Side-chain swaps in a minibinder against a PTS EIIA type-2 domain

The target was a PTS EIIA type-2 domain-containing protein from Pseudomonadota, possibly one domain of a longer chain. Its site combined helices, strands and loops into a surface of leucines, alanines and other nonpolar residues, interspersed with arginines and histidines.

Target sequence: MEIGDFLTPERIVLDTKLRDKAHLISEAARLCHVPHAGPPPAAIEDALLARERLGSTGLGAGFALPHARVEGLDDYVGLFLRLAKPIAFEAIDGQPVDLAFVLLIPFETKTPHVAVLAAIARRIRDAAVAARLRAAKTPDAVRDLLTGTKTS

The binder was a 68-residue miniprotein that met the site with two helices.

Starting sequence: QSEEERRREKRRLAEQVRYNIRFYYELLGESEENGGEDEEENERDEELFRRAIRRLRRAYERLQAELQ

Co-folded model of the target and the binder:
């Protein structure tokens, strides 16, 4: 399974300005919504907020992995965000977040979502990968970093 | 909203918390398997993930208490 299978070019957003965690979750819901298909933005936002209230998804080193199971999905939906300015996220290391990967999880899947979450976290928390994600100039470069080996 | 809907939502959240705890344990297991010369980085990740697990365990206990 490759992380890039969950991303479209429209769901790789670079240098966006967000005010806070609530704004990030609201924008993620809007960006992950597919018009005329799947769950509405409000349902996505509610699910992400409900998960976040159980404990921050900020995993440290400027990275957050907001995620939630959402009814009405046929498959995983991913969104990558690089923020123009870091925001407070109550992350476990106390640092603000400038990289986020949002993952919407279908209720029924043959691929364990734990394995998907771990793959994403492992890739982005790799310091060399994170540095390149922060320097990337295009969505294609980001997608390559998230789906390829860390050569070049 | 009805009491039944609120309890159903709490059960869904409790299940998601259990999966997230497994997620952090999986990351810890792979860090331990990948030991070697990068042990300082593995130790930092280990502490962060154990902290996240503790937060999730407390959340799970609260949800279960409210359901019982």
């Amino acid at each position: 399974m490759e992380i890039g299978d969950f991303l479209t070019p429209e769901r790789i957003v670079l240098d966006t300005k967000l005010r806070d965690k609530a704004h990030l979750i609201s924008e993620a819901a809007r960006l992950c919504h597919v018009p005329h298909a799947g769950p509405p933005p409000a349902a996505i936002e509610d699910a992400l907020l409900a998960r976040e209230r159980l404990g921050s998804t900020g995993l440290g080193a400027g990275f957050a992995l907001p995620h939630a199971r959402v009814e009405g999905l046929d498959d995983y939906v991913g969104l990558f965000l690089r923020l123009a300015k870091p925001i407070a996220f109550e992350a476990i290391d106390g640092q603000p977040v400038d990289l986020a990967f949002v993952l919407l999880i279908p209720f029924e899947t043959k691929t364990p979502h734990v394995a998907v979450l771990a793959a994403i976290a492992r890739r982005i928390r790799d310091a060399a990968v994170a540095a390149r994600l922060r320097a990337a100039k295009t969505p294609d470069a980001v997608r390559d970093l998230l789906t390829g080996t860390k050569t070049s | 909203q009805s009491e039944e809907e609120r309890r159903r939502e709490k059960r869904r959240l409790a299940e998601q918390v259990r999966y997230n705890i497994r997620f952090y344990y999986e990351l810890l297991g792979e860090s331990e398997e990948n030991g070697g010369e990068d042990e300082e980085e593995n130790e930092r990740d280990e502490e962060l993930f154990r902290r996240a697990i503790r937060r999730l365990r407390r959340a799970y206990e609260r949800l279960q208490a409210e359901l019982q």

All structures and outcomes described here were computed predictions, untested by experiment. Each trial applied one or more swaps to the current lead, initially the starting design, and the swaps were carried forward only if the variant scored above it.

The first trial combined E26P and E41Y. Binder E26 had rested against target V114 and A118, while E41 only grazed target R125. The result was a predicted loss, with no reliable placement of the binder. Proline may have disturbed the first helix, since it lacks a backbone hydrogen-bond donor, but its effect was not isolated.

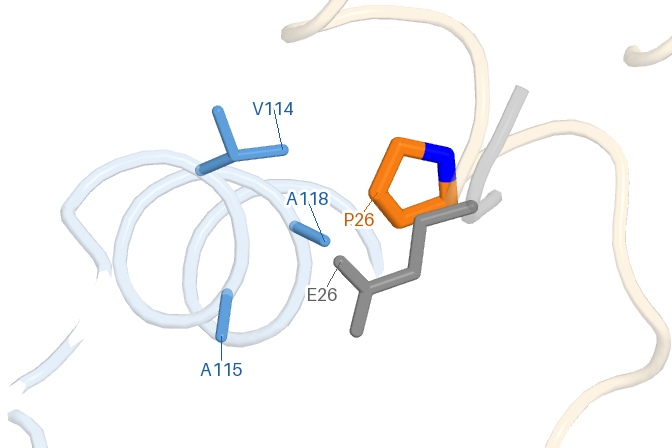
E26P beside target V114, A115 and A118, with the old side chain gray, the new one orange and target residues blue. In every panel, a dashed line is a polar contact in that particular model; the text follows the consensus of the predictions, so the two can differ.

Trial 2 made the single swap A52L in the second helix, where the alanine had lightly brushed target I92. This variant was a poorer predicted binder, and its position on the target was uncertain. There was perhaps too little room for leucine beside I92.

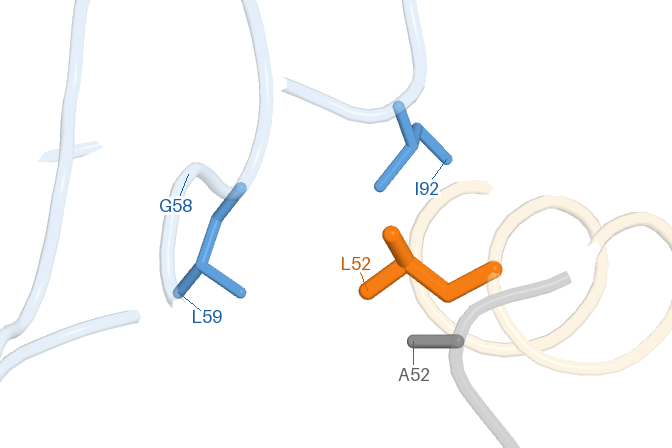
A52L with target G58, L59 and I92.

In trial 3, L48E replaced a leucine lying against target I92 and D93. It scored below the current lead and gave no dependable model of the complex. A plausible cause was repulsion between the new carboxylate and that of D93.

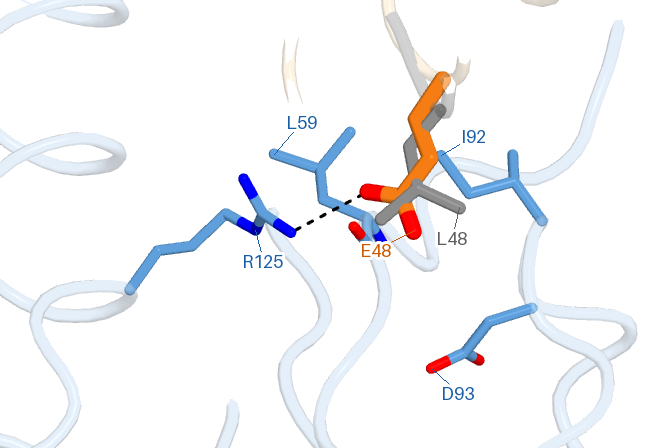
L48E near target I92, D93 and R125.

Trial 4 brought together F23I, R55K and L63I. Binder F23 had nestled among target L59, L117, A118 and A121; R55 had skimmed target L54, E90 and I92, and L63 only L54. The score was essentially unchanged. The binding geometry was uncertain, however, so this was weak evidence that isoleucine could replace the ring.

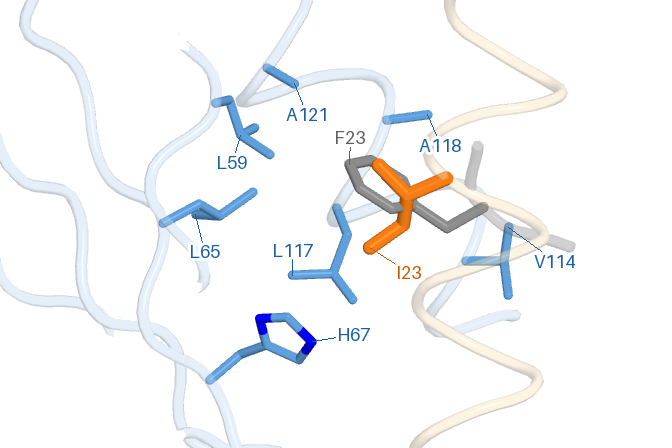
F23I among target L59, L117, A118 and A121.

Y19F, R22Q and L48V made up trial 5. The old residues had touched target H113, V114, and the I92 and D93 pair, respectively. The variant scored level with the current lead. F19 reached beyond H113 to target I105, V114 and L117, Q22 stayed on V114, and V48 kept only I92. Binder Q16 lost its hydrogen bond to the target H67 backbone, so added and lost contacts may have cancelled.

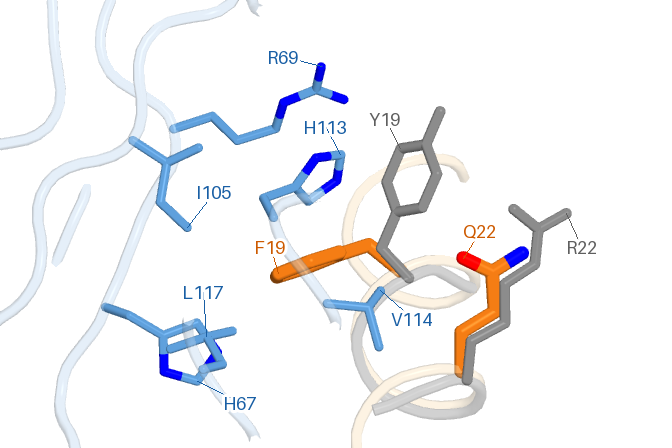
Y19F and R22Q with target I105, H113, V114 and L117.

Trial 6 paired R44N with A59L. Binder R44 had been at the fringe of target D93, and A59 had sat against target L54. Neither a predicted gain nor a loss followed. The complex was too uncertain to show how the larger side chain at position 59 was accommodated.

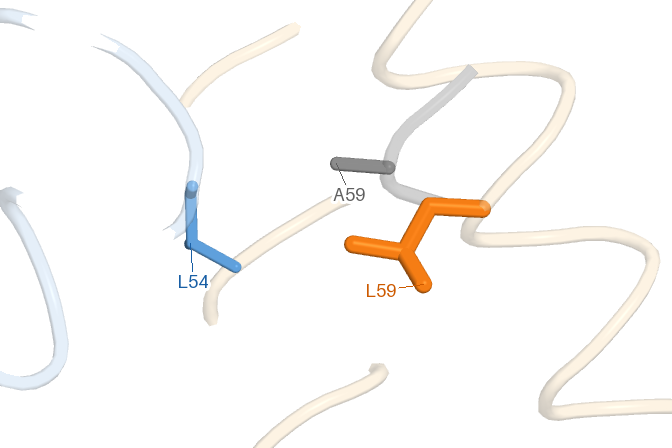
A59L beside target L54.

Trial 7 introduced Q16H, L48F and R51K. Binder Q16 had contacted target R51 and hydrogen-bonded to the H67 backbone, L48 had lain on target I92 and D93, and the binder's own R51 had bonded to the I92 backbone. The combination was inferior by the score and could not be placed with confidence. Disrupted hydrogen bonds or crowding by the new phenyl ring could have been responsible.

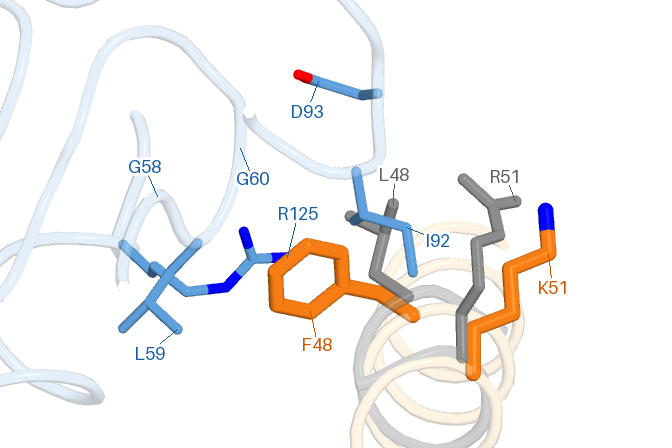
L48F and R51K near target L59, I92 and D93.

Trial 8 tried Y19M, R22E and L48N, at positions that had touched target H113, V114, and I92 with D93, respectively. This produced a predicted gain and became the current lead. M19 and E22 kept the same partners, while N48 kept I92 and left D93. Binder Q16 gained a hydrogen bond to the target R69 backbone, and E26 came away from target A118. Replacing arginine with glutamate may have suited the arginine-rich site, although no single swap could be credited.

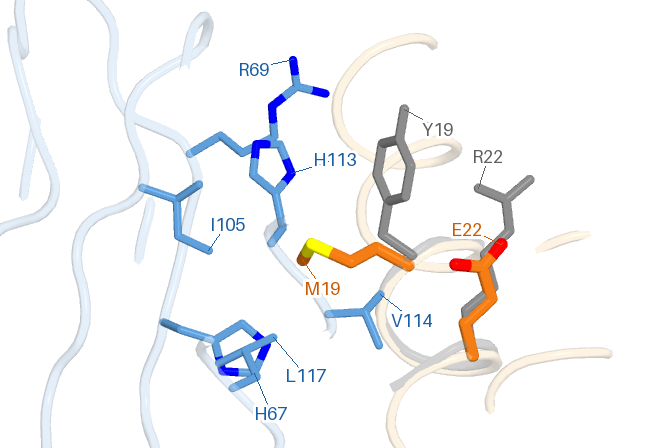
Y19M and R22E with target H113, V114 and L117.

In trial 9 the swaps were F23Y, E26A and F49Q. Binder F23 had occupied the nonpolar patch around target L59 and L117, E26 had touched target V114, and F49 had leaned on target I92 and R125. The predicted loss was large, and no trustworthy arrangement emerged. Burying a hydroxyl at position 23 and removing the ring at 49 were both plausible costs.

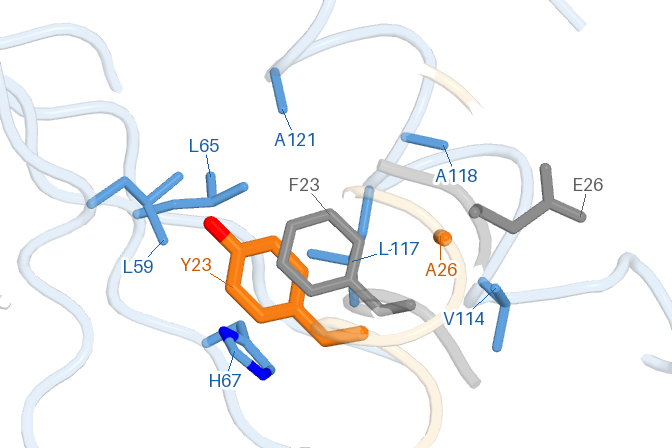
F23Y and E26A among target L59, V114, L117 and A118.

Trial 10, E30D, shortened a side chain that had lain against target R122 and formed a salt bridge with it. The score hardly moved. Aspartate preserved both interactions, suggesting that the flexible arginine could adapt to either length.

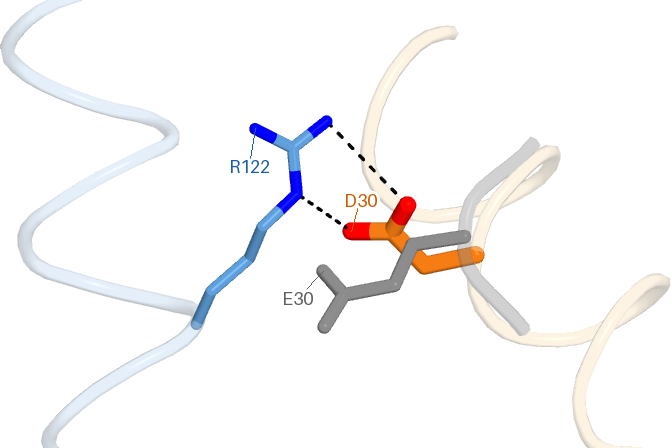
E30D beside target R122.

Trial 11 joined E15A to Q16E. Binder E15 had only grazed target R69, whereas Q16 had contacted target R51 and A68 and bonded to the R69 backbone. The pair was superior by the score and was carried forward. E16 retained only R51, and A15 remained marginal. Binder N20 gained contact with target R51, but L13 left target A50 and L54, and E26 left V114. These contacts did not readily explain the gain, though moving the negative charge nearer target R51 may have helped.

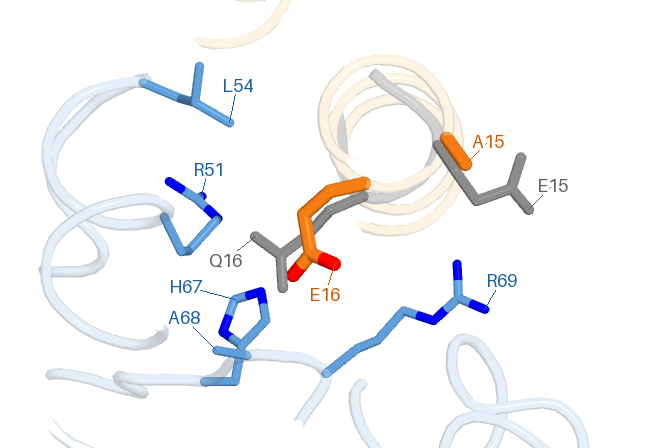
Q16E and E15A with target R51, A68 and R69.

Trial 12 made the lone swap V17A, trimming a valine that had pressed against target L54. The variant was a far better predicted binder and took over as the current lead. Alanine scarcely reached L54, yet binder L13 regained target A50, Y24 formed a hydrogen bond to target R51, and L27 settled on target A121. The smaller residue, which also favors helices more than valine does, probably let the first helix seat better along its length.

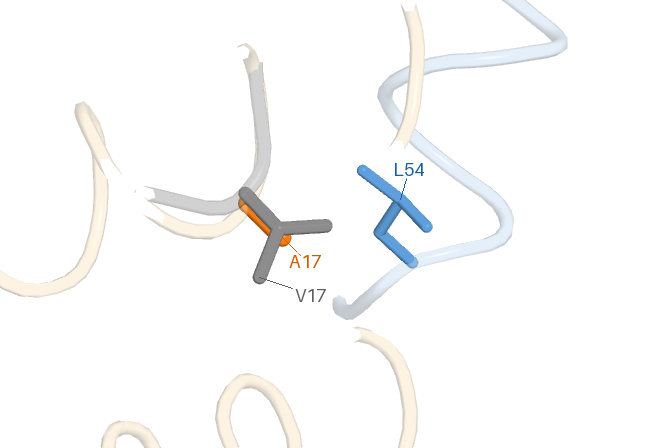
V17A beside target L54.

F23L, in trial 13, replaced the ring that now touched target L59, L65, L117, A118 and A121. It scored about the same as the current lead. Leucine held only L117 and A118; binder N48 picked up target D93, and N20 lost its packing against target R51. A smaller nonpolar residue was apparently adequate here.

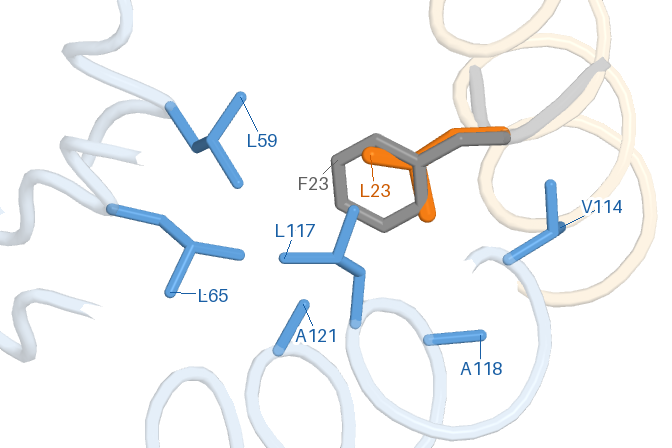
F23L among target L59, L65, L117 and A118.

Trial 14 tested Y24L, removing a tyrosine that had hydrogen-bonded to target R51 and rested on L59. There was no appreciable change in score. Leucine made only glancing contact with L59 and could not form the bond, which suggested that neither interaction was essential.

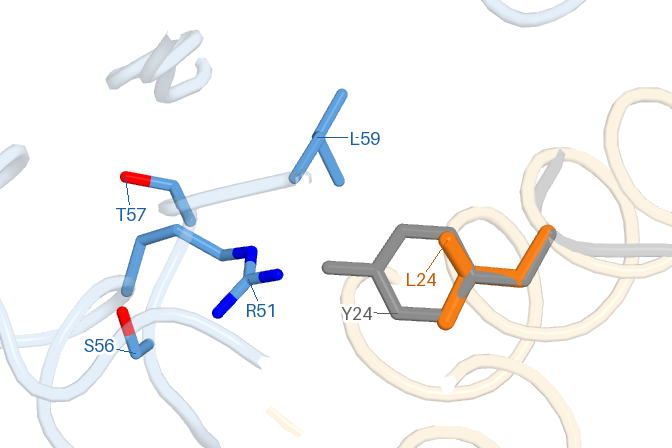
Y24L with target R51 and L59.

In trial 15, E30Q neutralized the salt-bridge partner of target R122. The variant was on a par with the current lead. Q30 still lay against R122 and bonded to the target A118 backbone, while binder E33 took up the salt bridge, possibly compensating. Elsewhere, binder E26 reached A118, L27 shifted from target A121 to L59, and Y24 lost its bond to target R51.

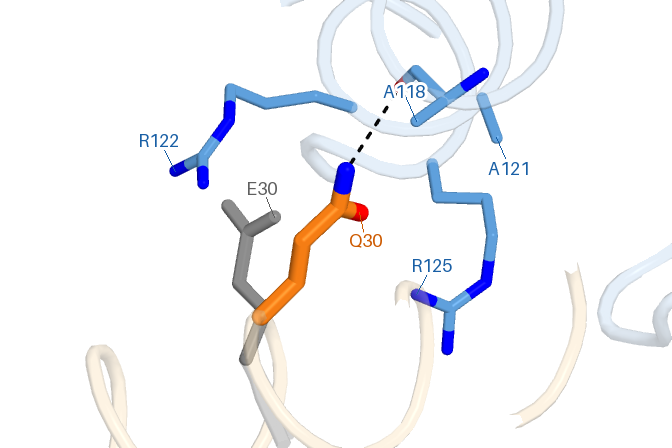
E30Q near target A118 and R122.

Trial 16 combined R12L, E16D and F23I. Binder R12 had contacted target F107, E16 had lain along target R51 and L54, and F23 had filled the nonpolar patch. The design scored far below the current lead. L12 kept F107 and bonded through its backbone to target R69, D16 formed a salt bridge with R69, and I23 touched just target V114 and L117. Target R51 lost its packing with binder residues 16 and 20 and its bond to Y24. That withdrawal, together with poorer filling of the patch, may have outweighed the new polar contacts.

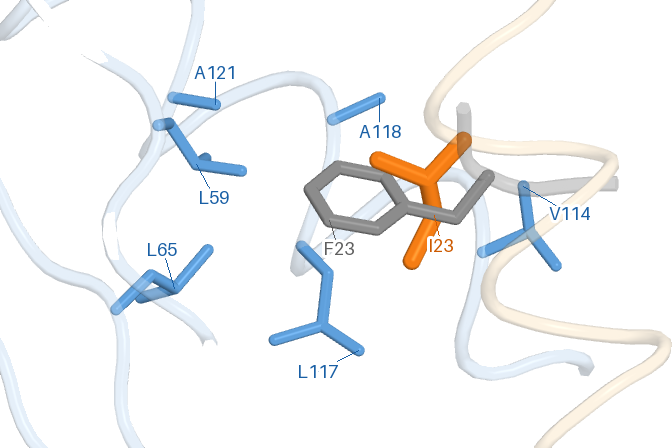
F23I with target L59, L65, V114 and L117.

Trial 17 comprised S31E, G36E and R55K. Binder S31 and the loop residue G36 had made no lasting contact, while R55 had rested on target G55. The score stayed much as it was. Lysine kept that contact and neither glutamate engaged the target, so extra negative charge away from the interface seemed to offer little.

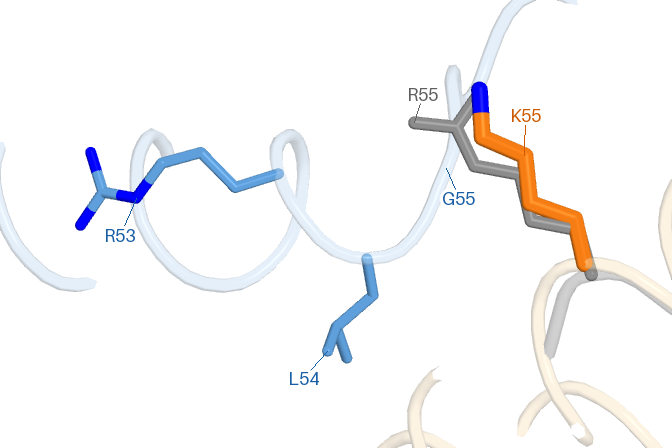
R55K beside target R53, L54 and G55.

Trial 18 used L27F to enlarge a residue that had sat on target A121. The outcome was effectively a tie. The ring extended to target R122 and R125, binder E26 gained target V114 and A118, and F49 traded R125 for target L59. The ring may partly have taken over surface that was already covered.

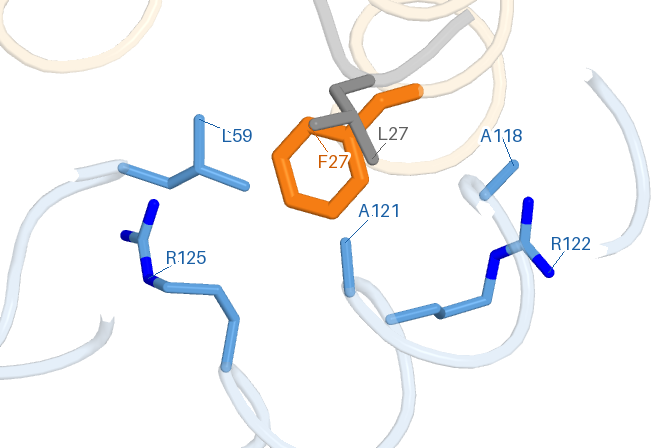
L27F with target A121, R122 and R125.

Trial 19 paired E9Y with E26V. Binder E9 had had no consistent partner, and E26 had only skirted target A118 and R122. Predicted binding was comparable to that of the current lead. Y9 lay on target A50 and hydrogen-bonded to R53, binder R12 reached target E71, and V26 stayed peripheral. These additions were perhaps offset as binder Y24, L27 and E30 loosened their contacts with target R51, A121 and R122, respectively.

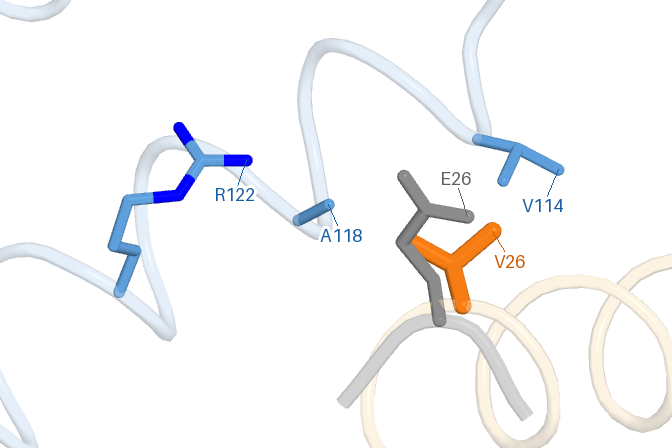
E26V near target V114, A118 and R122.

The best design overall came from trial 12 and carried E15A, Q16E, V17A, Y19M, R22E and L48N. It scored far above the starting design, and its interface was modelled with confidence.

Final sequence: QSEEERRREKRRLAAEARMNIEFYYELLGESEENGGEDEEENERDEENFRRAIRRLRRAYERLQAELQ

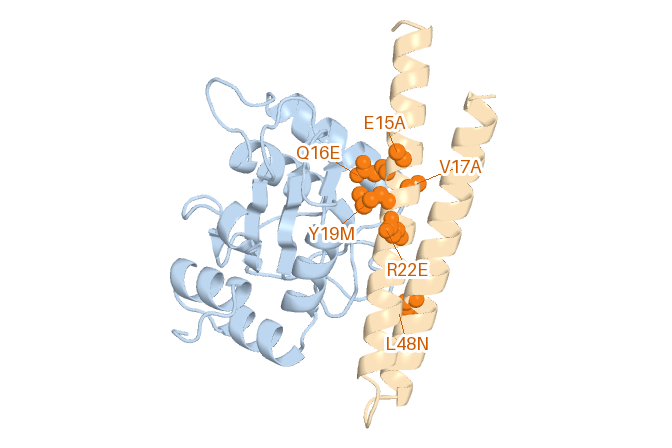
The whole final complex, with the target pale blue, the binder pale orange and side chains that differ from the start as orange spheres.

The predictions favored a binder whose first helix lay closely along the site. The clearest preference was for alanine over valine at position 17, opposite target L54. Nearby, binder E16, N20 and Y24 gathered around target R51, with N20 also bonding to target H67, although the tyrosine was replaceable. M19 and E22, which arrived together with N48, covered the region around target V114. Position 23 suited phenylalanine or leucine against the nonpolar patch, as did position 27 against target A121, and position 30 accepted glutamate, aspartate or glutamine beside target R122. On the second helix, binder N48, F49 and R51 held target I92, while D45 paired with target R125.

The predictions disfavored glutamate at binder position 48, near target D93, and the bulk of leucine at 52. Proline at 26, tyrosine at 23, glutamine at 49, phenylalanine at 48, and histidine or aspartate at 16 were suspect, but appeared only in combinations; isoleucine at 23 was likewise doubtful. Added contacts alone often left the score unchanged, and the largest predicted gain came from making one side chain smaller.